How can a small helical protein hold a surface made mostly of loops? The site on this target, a nucleoside 2-deoxyribosyltransferase domain-containing protein from Pleosporales, mixes nonpolar side chains with charged ones and exposed backbone. A binder must cover the nonpolar patches without leaving polar groups stranded.

Target: MSSSEASSRCTIHFPPERPKVTQPSVIAYGTIEPSSTDNWTTRLSASLSDLPVTILNPRCNAWDSTWNEDINFPPFKEQVDWEMDYADVADVIVFYFKPGTPCPVSLLELGMYVGIFKGKVVVCCPQGFNKKGNVDIVCTRFGVTMAEDLEKLNTVVRGRLEKLLGNT

Starting binder, 64 residues: SFFDALEPELRREAAKTMNPLEYNYFISYYRAKVAEIKAAGLANDPAAIDQLKRDLAYLARKIT

Folding the sequences together gives this model.
């Protein structure tokens, strides 16, 4: 039994943490759900917990209602920089667009990441999302894998991470 | 209760800046959070209330 086995466990990180990512990794963007203990990202994380992978979740628990959303305000810039920096680091980039929820920032991120990080992006955008038409067309144009529901999304993500683990 | 006073204020402020989709989701989110806080027995916990305010600000930033 060696101490190196402890470093091959499933890990999850949130801003402002800036881990050195040494395992196959996934970052999750999209709809923000109210429960901090039972949401689509906690269920994704649970579905991966037996794998030596790193999960990056941009949810910011320390957000301050007085923050200026301005490039010149360091805490806001750091949150946005964290999101972009770890999209670059991650091997898999996930979006979930839940019907009935507005996602303007996630739509901006989708547009950016499908162009920059080709091959990394997986999208779940069920029927009923208000911008599904745009999402479908963009994803089709860029060859993005789409999953029709969260169970299928989780399966696709797991499969990609397992393939990366097999390559190492 | 604190939540009884807070919700009308949130509705008034949200109505000033949010479209119907944003407004409806923001308010449903608030109500779900309050239900979770109450179920955890934290309705009078200042830290839980402070975290609720932070979560609402974060949500509003991401949905508008």
């Amino acid at each position: 039994m060696s101490s190196s086995e402890a470093s091959s466990r499933c890990t999850i990180h949130f801003p402002p943490e800036r881990p050195k990512v040494t395992q196959p990794s996934v970052i999750a963007y999209g709809t923000i759900e109210p429960s901090s203990t039972d949401n689509w990202t906690t269920r994704l994380s649970a579905s991966l917990s037996d794998l030596p992978v790193t999960i990056l979740n941009p949810r910011c628990n320390a957000w301050d209602s007085t923050w200026n959303e301005d490039i010149n305000f360091p805490p806001f810039k750091e949150q946005v920089d964290w999101e972009m920096d770890y999209a670059d680091v991650a091997d898999v980039i996930v979006f979930y667009f839940k019907p009935g929820t507005p996602c303007p920032v996630s739509l901006l991120e989708l547009g950016m990441y499908v162009g920059i990080f080709k091959g990394k992006v997986v999208v779940c955008c069920p029927q009923g999302f208000n911008k599904k038409g745009n999402v479908d067309i963009v994803c089709t144009r860029f060859g993005v894998t789409m999953a029709e529901d969260l169970e299928k999304l989780n399966t696709v993500v797991r499969g990609r991470l397992e393939k990366l683990l097999g390559n190492t | 209760s604190f939540f009884d006073a807070l919700e009308p204020e949130l509705r008034r402020e949200a109505a000033k800046t949010m479209n119907p989709l944003e407004y409806n989701y923001f308010i449903s989110y608030y109500r779900a959070k309050v239900a979770e806080i109450k179920a955890a027995g934290l309705a009078n916990d200042p830290a839980a209330i402070d975290q609720l305010k932070r979560d609402l600000a974060y949500l509003a930033r991401k949905i508008t």

All structures and binding outcomes here are computed, not measured. The binder meets the target through its second and third helices. Substitutions are always in the binder, and each candidate is compared with the template, the best design so far.

Would R54K with I63V change how the binder holds the target? In helix 3, R54 lies against target W63, hydrogen-bonds to the A62 and W63 backbone and forms a salt bridge with D64, while binder I63 touches target P102.

Prediction: Yes, it binds more weakly. V63 still reaches P102, but K54 keeps only the W63 contact. Lysine preserves the charge, yet probably cannot replace arginine's broad array of hydrogen-bond donors.

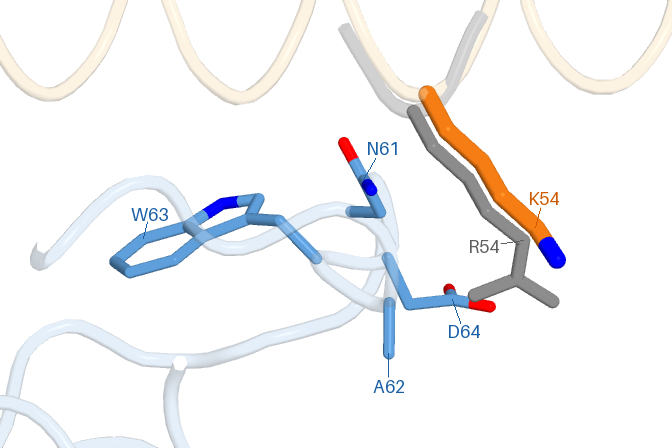
R54K near target A62, W63 and D64, with the old side chain gray, the new one orange and target residues blue. Only one of the repeated predictions is pictured each time, with dashes for its possible hydrogen bonds; only those that persist from model to model count as bonds in the text.

Do E22H and Y29K make the association less stable? In helix 2, E22 touches target P102, and Y29 covers I32, E33 and P34 while hydrogen-bonding to R59.

Prediction: Yes, much less stable. No reliable bound arrangement emerges, so new contacts cannot be read. Losing a ring and placing a positive charge near target R59 are plausible causes.

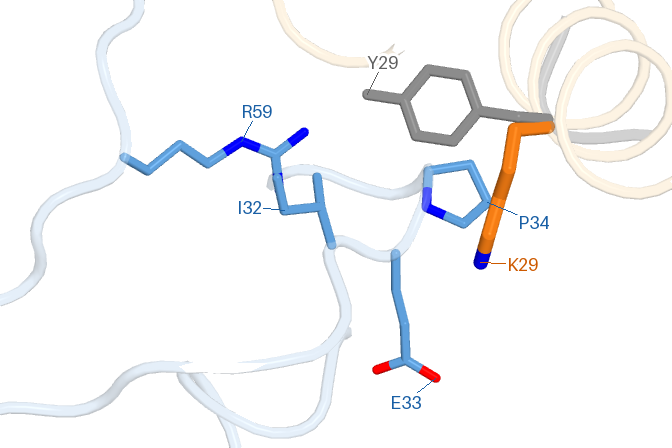
Y29K laid onto the template's pose, near target I32, E33, P34 and R59.

Do P8R and Y29F weaken or strengthen the grip? P8, in helix 1, has no lasting target contact, whereas Y29 offers its ring to target I32 through P34 and its hydroxyl to R59.

Prediction: They strengthen it, and both enter the template. F29 retains the packing without the hydrogen bond, which therefore seems dispensable. R8 makes no lasting contact either, so the contacts do not explain the gain.

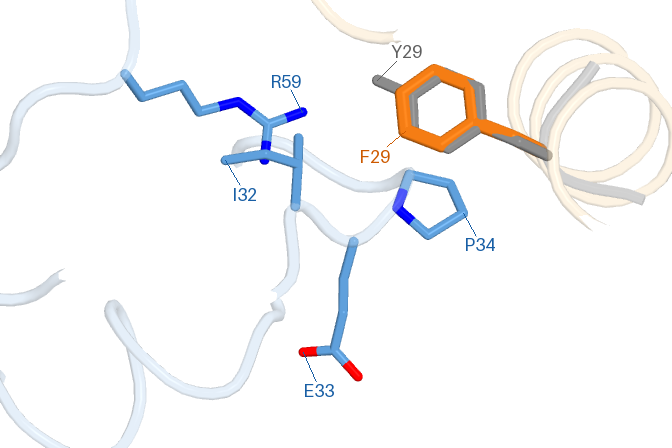
Y29F beside target I32, E33, P34 and R59.

Is a candidate with K33F and A57K likely to gain or lose affinity? K33 rests on target P34 and bonds to its backbone, close to the like-charged R59. A57 touches target S65.

Prediction: It likely loses a great deal. F33 only grazes P34, and binder L21 leaves target N130. New polar links, including K57 to the target's D64 backbone and binder D55 to R59, apparently cannot make up for the lost fit.

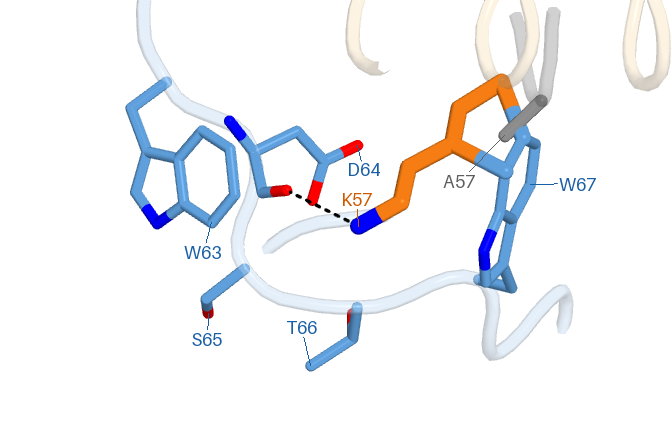
A57K near target W63, D64 and S65.

Is it true that Y58D with K62M binds less tightly? Binder Y58 lies against target I32, R59, C60 and W63 and bonds to the P58 backbone. K62 touches target I32 and V105 and pairs with E83.

Prediction: True, far less tightly. D58 reaches only C60 and W63, M62 keeps the packing without the salt bridge, and binder R54 loses its backbone bonds. A small charged group is probably a poor replacement for so well surrounded a ring.

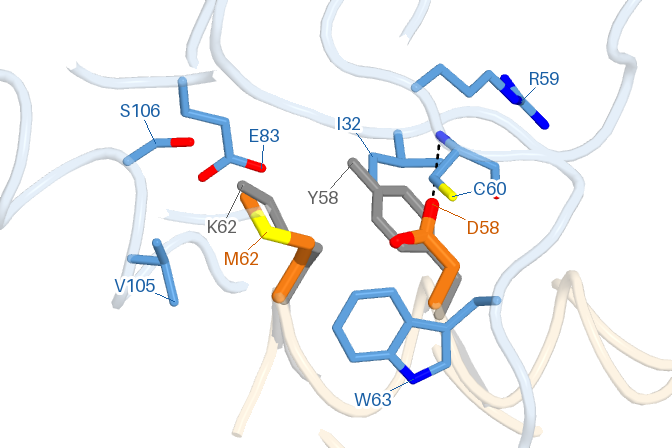
Y58D and K62M among target I32, R59, C60, W63, E83 and V105.

What happens to binding with L21A and F29Y? In helix 2, L21 touches target G100, P102 and N130, and F29 covers I32 through P34.

Prediction: It likely stays put, and the template is kept. A21 scarcely reaches P102, while Y29 recovers the bond to R59. Either both changes matter little or their effects cancel.

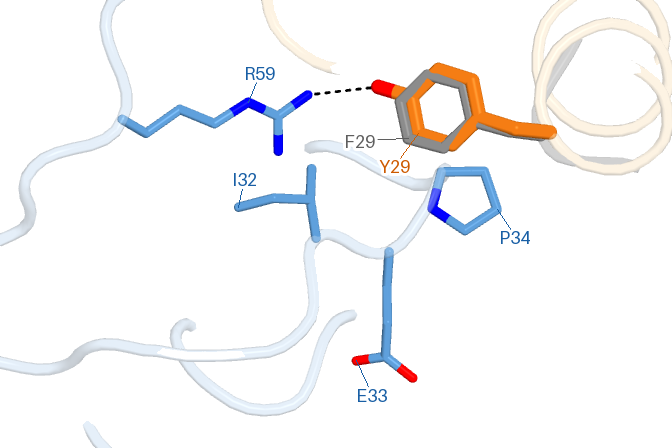
F29Y beside target I32, E33, P34 and R59.

Would F29V with K62L bind any differently? Both original residues touch target I32. F29 also covers E33 and P34, while K62 reaches V105 and pairs with E83.

Prediction: Yes, far more weakly. V29 touches only P34, L62 packs but cannot form the salt bridge, and binder L21 and K33 lose contacts too. Staying nonpolar seems insufficient when reach and charge are sacrificed together.

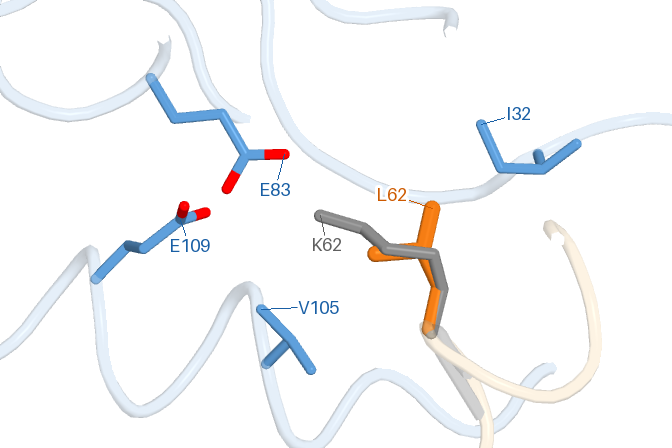
K62L near target I32, E83, V105 and E109.

Do L21F and R61Q destabilize the complex? L21 sits on target G100, P102 and N130. R61, in helix 3, lies against target W63 and E69 and forms a salt bridge with E83.

Prediction: No, it becomes more stable, and both substitutions carry forward. F21 adds target T101, while Q61 keeps the packing without the salt bridge. Broader coverage might help, or this partly aromatic patch may prefer a neutral neighbor.

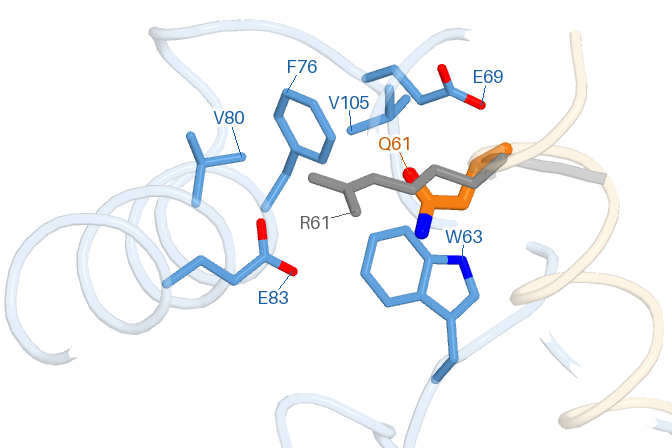
R61Q near target W63, E69, F76 and E83.

Do F21L and A43G loosen or tighten the hold? F21 spans target G100 through P102 and N130, while A43 sits in a binder loop with no regular target contact.

Prediction: Neither, the hold is essentially unchanged, and the template stays. L21 gives up only T101, and G43 adds no contact. This hints that R61Q mattered more than L21F, although the glycine clouds the comparison.

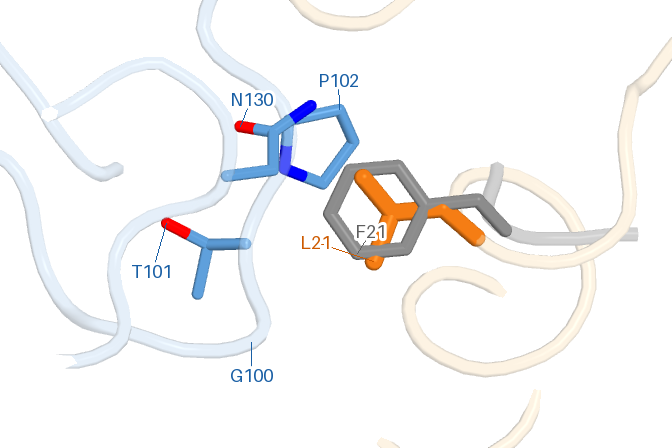
F21L against target G100, T101, P102 and N130.

Should K33E with R54P raise or lower affinity? K33 contacts target P34 near the positive R59, and R54 bonds to the target's A62 and W63 backbone.

Prediction: Affinity likely falls sharply. The model finds no convincing placement for the binder. Proline cannot donate those hydrogen bonds and tends to disrupt helices, which could mask any benefit of a negative charge near R59.

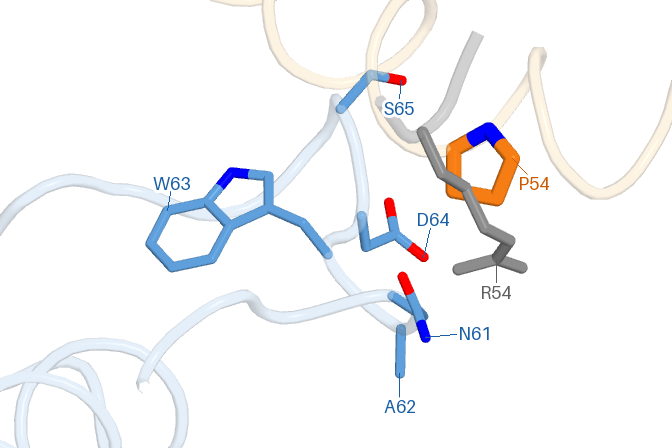
R54P laid onto the template's pose, near target A62, W63 and D64.

Is it true that R54K with L59F binds less tightly? R54 holds the target's A62 and W63 backbone, and its helix 3 neighbor L59 touches target I32.

Prediction: True, and by a wide margin. K54 again lacks the backbone bonds. F59 touches I32, but binder F29 no longer does, suggesting crowding. A new contact between Q61 and target F76 does not compensate.

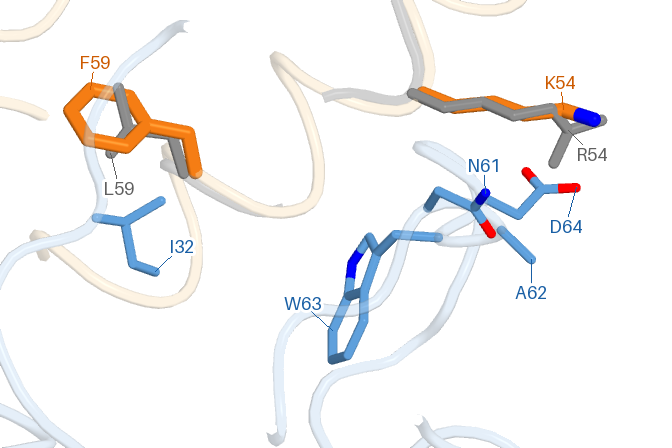
R54K and L59F near target I32, A62, W63 and D64.

What becomes of binding with K33R and Q61Y? K33 touches target P34 and bonds to its backbone, while Q61 lies against target W63 and E69.

Prediction: It likely goes up, and the template takes both. Y61 extends to target F76 and V105, while R33 stays on P34 without the backbone bond. Binder R54 regains its salt bridge with D64 as K62 loses its own with E83. Filling the nonpolar patch is a plausible cause, though Q61Y is not tested alone.

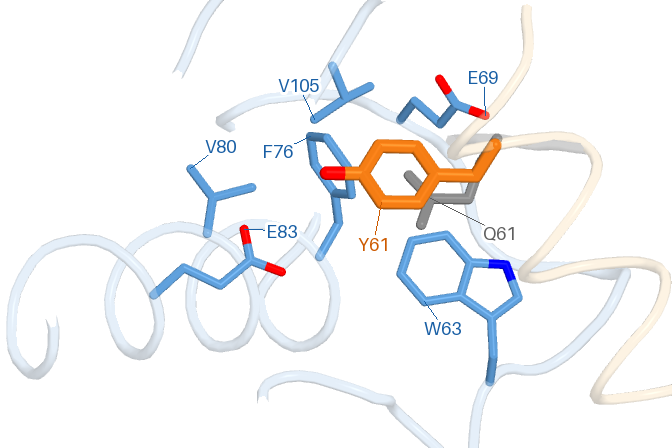
Q61Y among target W63, E69, F76 and V105.

Would E22Y with F29K alter binding? E22 touches target P102, and F29 covers I32, E33 and P34.

Prediction: Yes, it binds much more weakly. Y22 still touches P102. K29 hydrogen-bonds to target S36 and the E33 and P34 backbone but abandons I32, while binder R33 slips off P34. Polar bonds seem a poor trade for the ring, although both K29 candidates also replace E22.

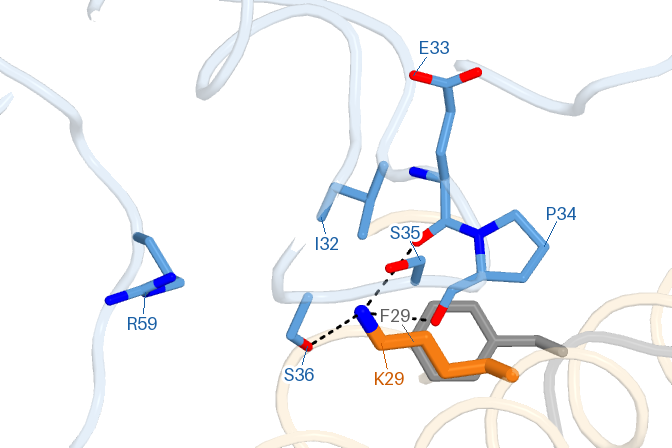
F29K near target I32, E33, P34 and S36.

Do Y58W and L59Y make the association less stable? Both original residues touch target I32, and Y58 also meets R59, C60 and W63.

Prediction: Yes, far less stable. W58 trades I32 for target Q79. Y59 keeps I32, but binder F29 loses it and K62 leaves V105. As with L59F, extra bulk seems to displace neighbors.

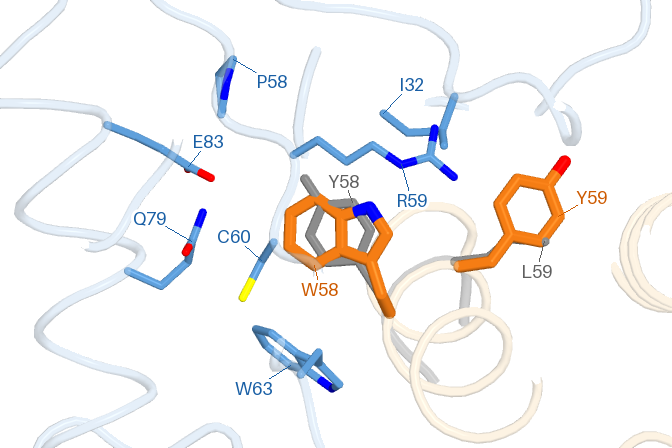
Y58W and L59Y near target I32, R59, C60, W63 and Q79.

Do R54Y and I63M weaken or strengthen the grip? R54 packs and hydrogen-bonds along target A62 and W63 and pairs with D64. Binder I63 touches target P102.

Prediction: They weaken it. M63 keeps P102, but Y54 merely touches A62, and binder R33 and Y61 lose P34 and V105 respectively, although K62 regains E83. The missing arginine bonds again offer a likely explanation.

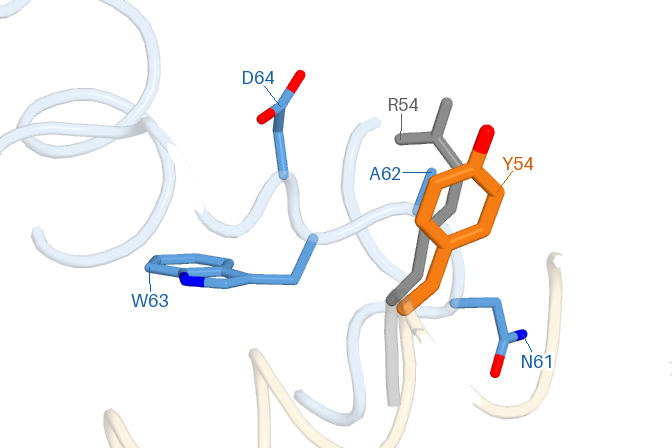
R54Y near target A62, W63 and D64.

Is a candidate with F29Y and I63L likely to gain or lose affinity? F29 covers target I32 through P34, and I63 rests on P102.

Prediction: It likely loses affinity. Y29 bonds to R59 but leaves I32, L63 keeps P102, and binder Y61 loses V105 as K62 regains E83. Since F29Y was tolerated in another pairing, the leucine or the changed surroundings may be responsible.

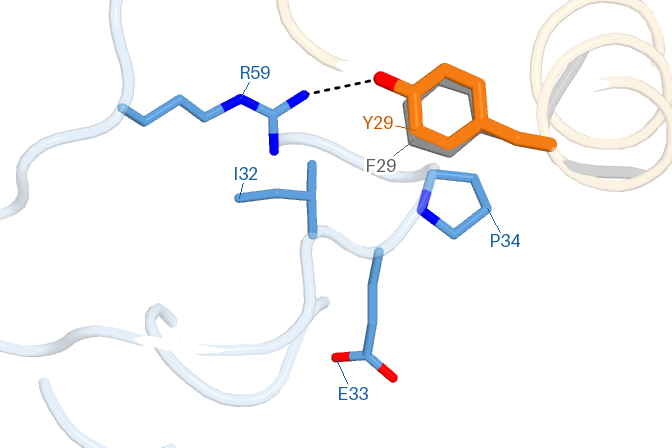
F29Y near target I32, E33, P34 and R59.

Is it true that F21L with K62R binds less tightly? F21 covers target G100 through P102 and N130, while K62 touches I32 and V105.

Prediction: False, binding is roughly equal, and the template stands. L21 drops T101. R62 keeps its packing and adds salt bridges to target E83 and E109 and a hydrogen bond to S106. The cost of stripping water from these groups may cancel their benefit.

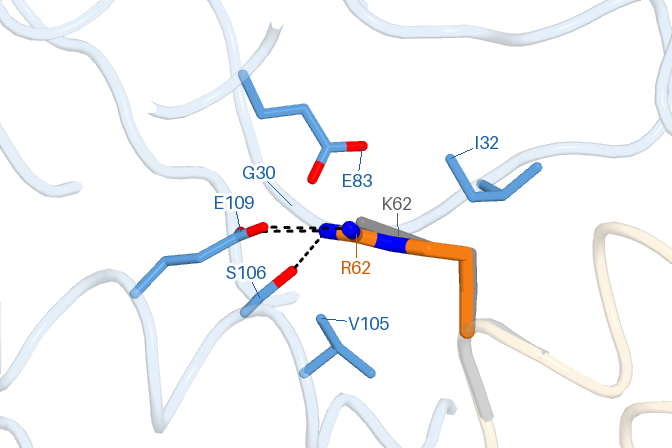
K62R among target I32, E83, V105, S106 and E109.

The best design overall carries P8R, L21F, Y29F, K33R and R61Y. It has a confidently modelled interface and is predicted to bind far better than the starting binder.

Final binder: SFFDALERELRREAAKTMNPFEYNYFISFYRARVAEIKAAGLANDPAAIDQLKRDLAYLAYKIT

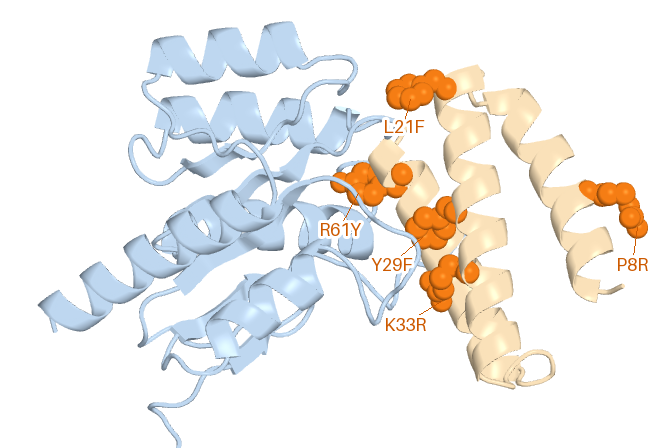
The whole final complex, with the target pale blue, the binder pale orange and side chains that differ from the start as orange spheres.

What, then, does this target want? Because substitutions come in pairs, single-position preferences remain inferences. The predictions favor a ring at binder position 29, preferably phenylalanine, over target I32 through P34, with tyrosine at 58 and a modest leucine at 59 sharing I32. They favor arginine at 54 for the target's A62 and W63 backbone, and tyrosine at 61 to reach W63, F76 and V105.

Around target P102, the favored design keeps binder E22, Y25 and I63, while position 21 accepts leucine or phenylalanine. Long, positive side chains fit at 33 and 62. The predictions argue against replacing R54, putting valine or lysine at 29, changing Y58 to aspartate or tryptophan, or crowding 59 with a ring. Above all, they favor close nonpolar packing over extra polar bonds that come at its expense.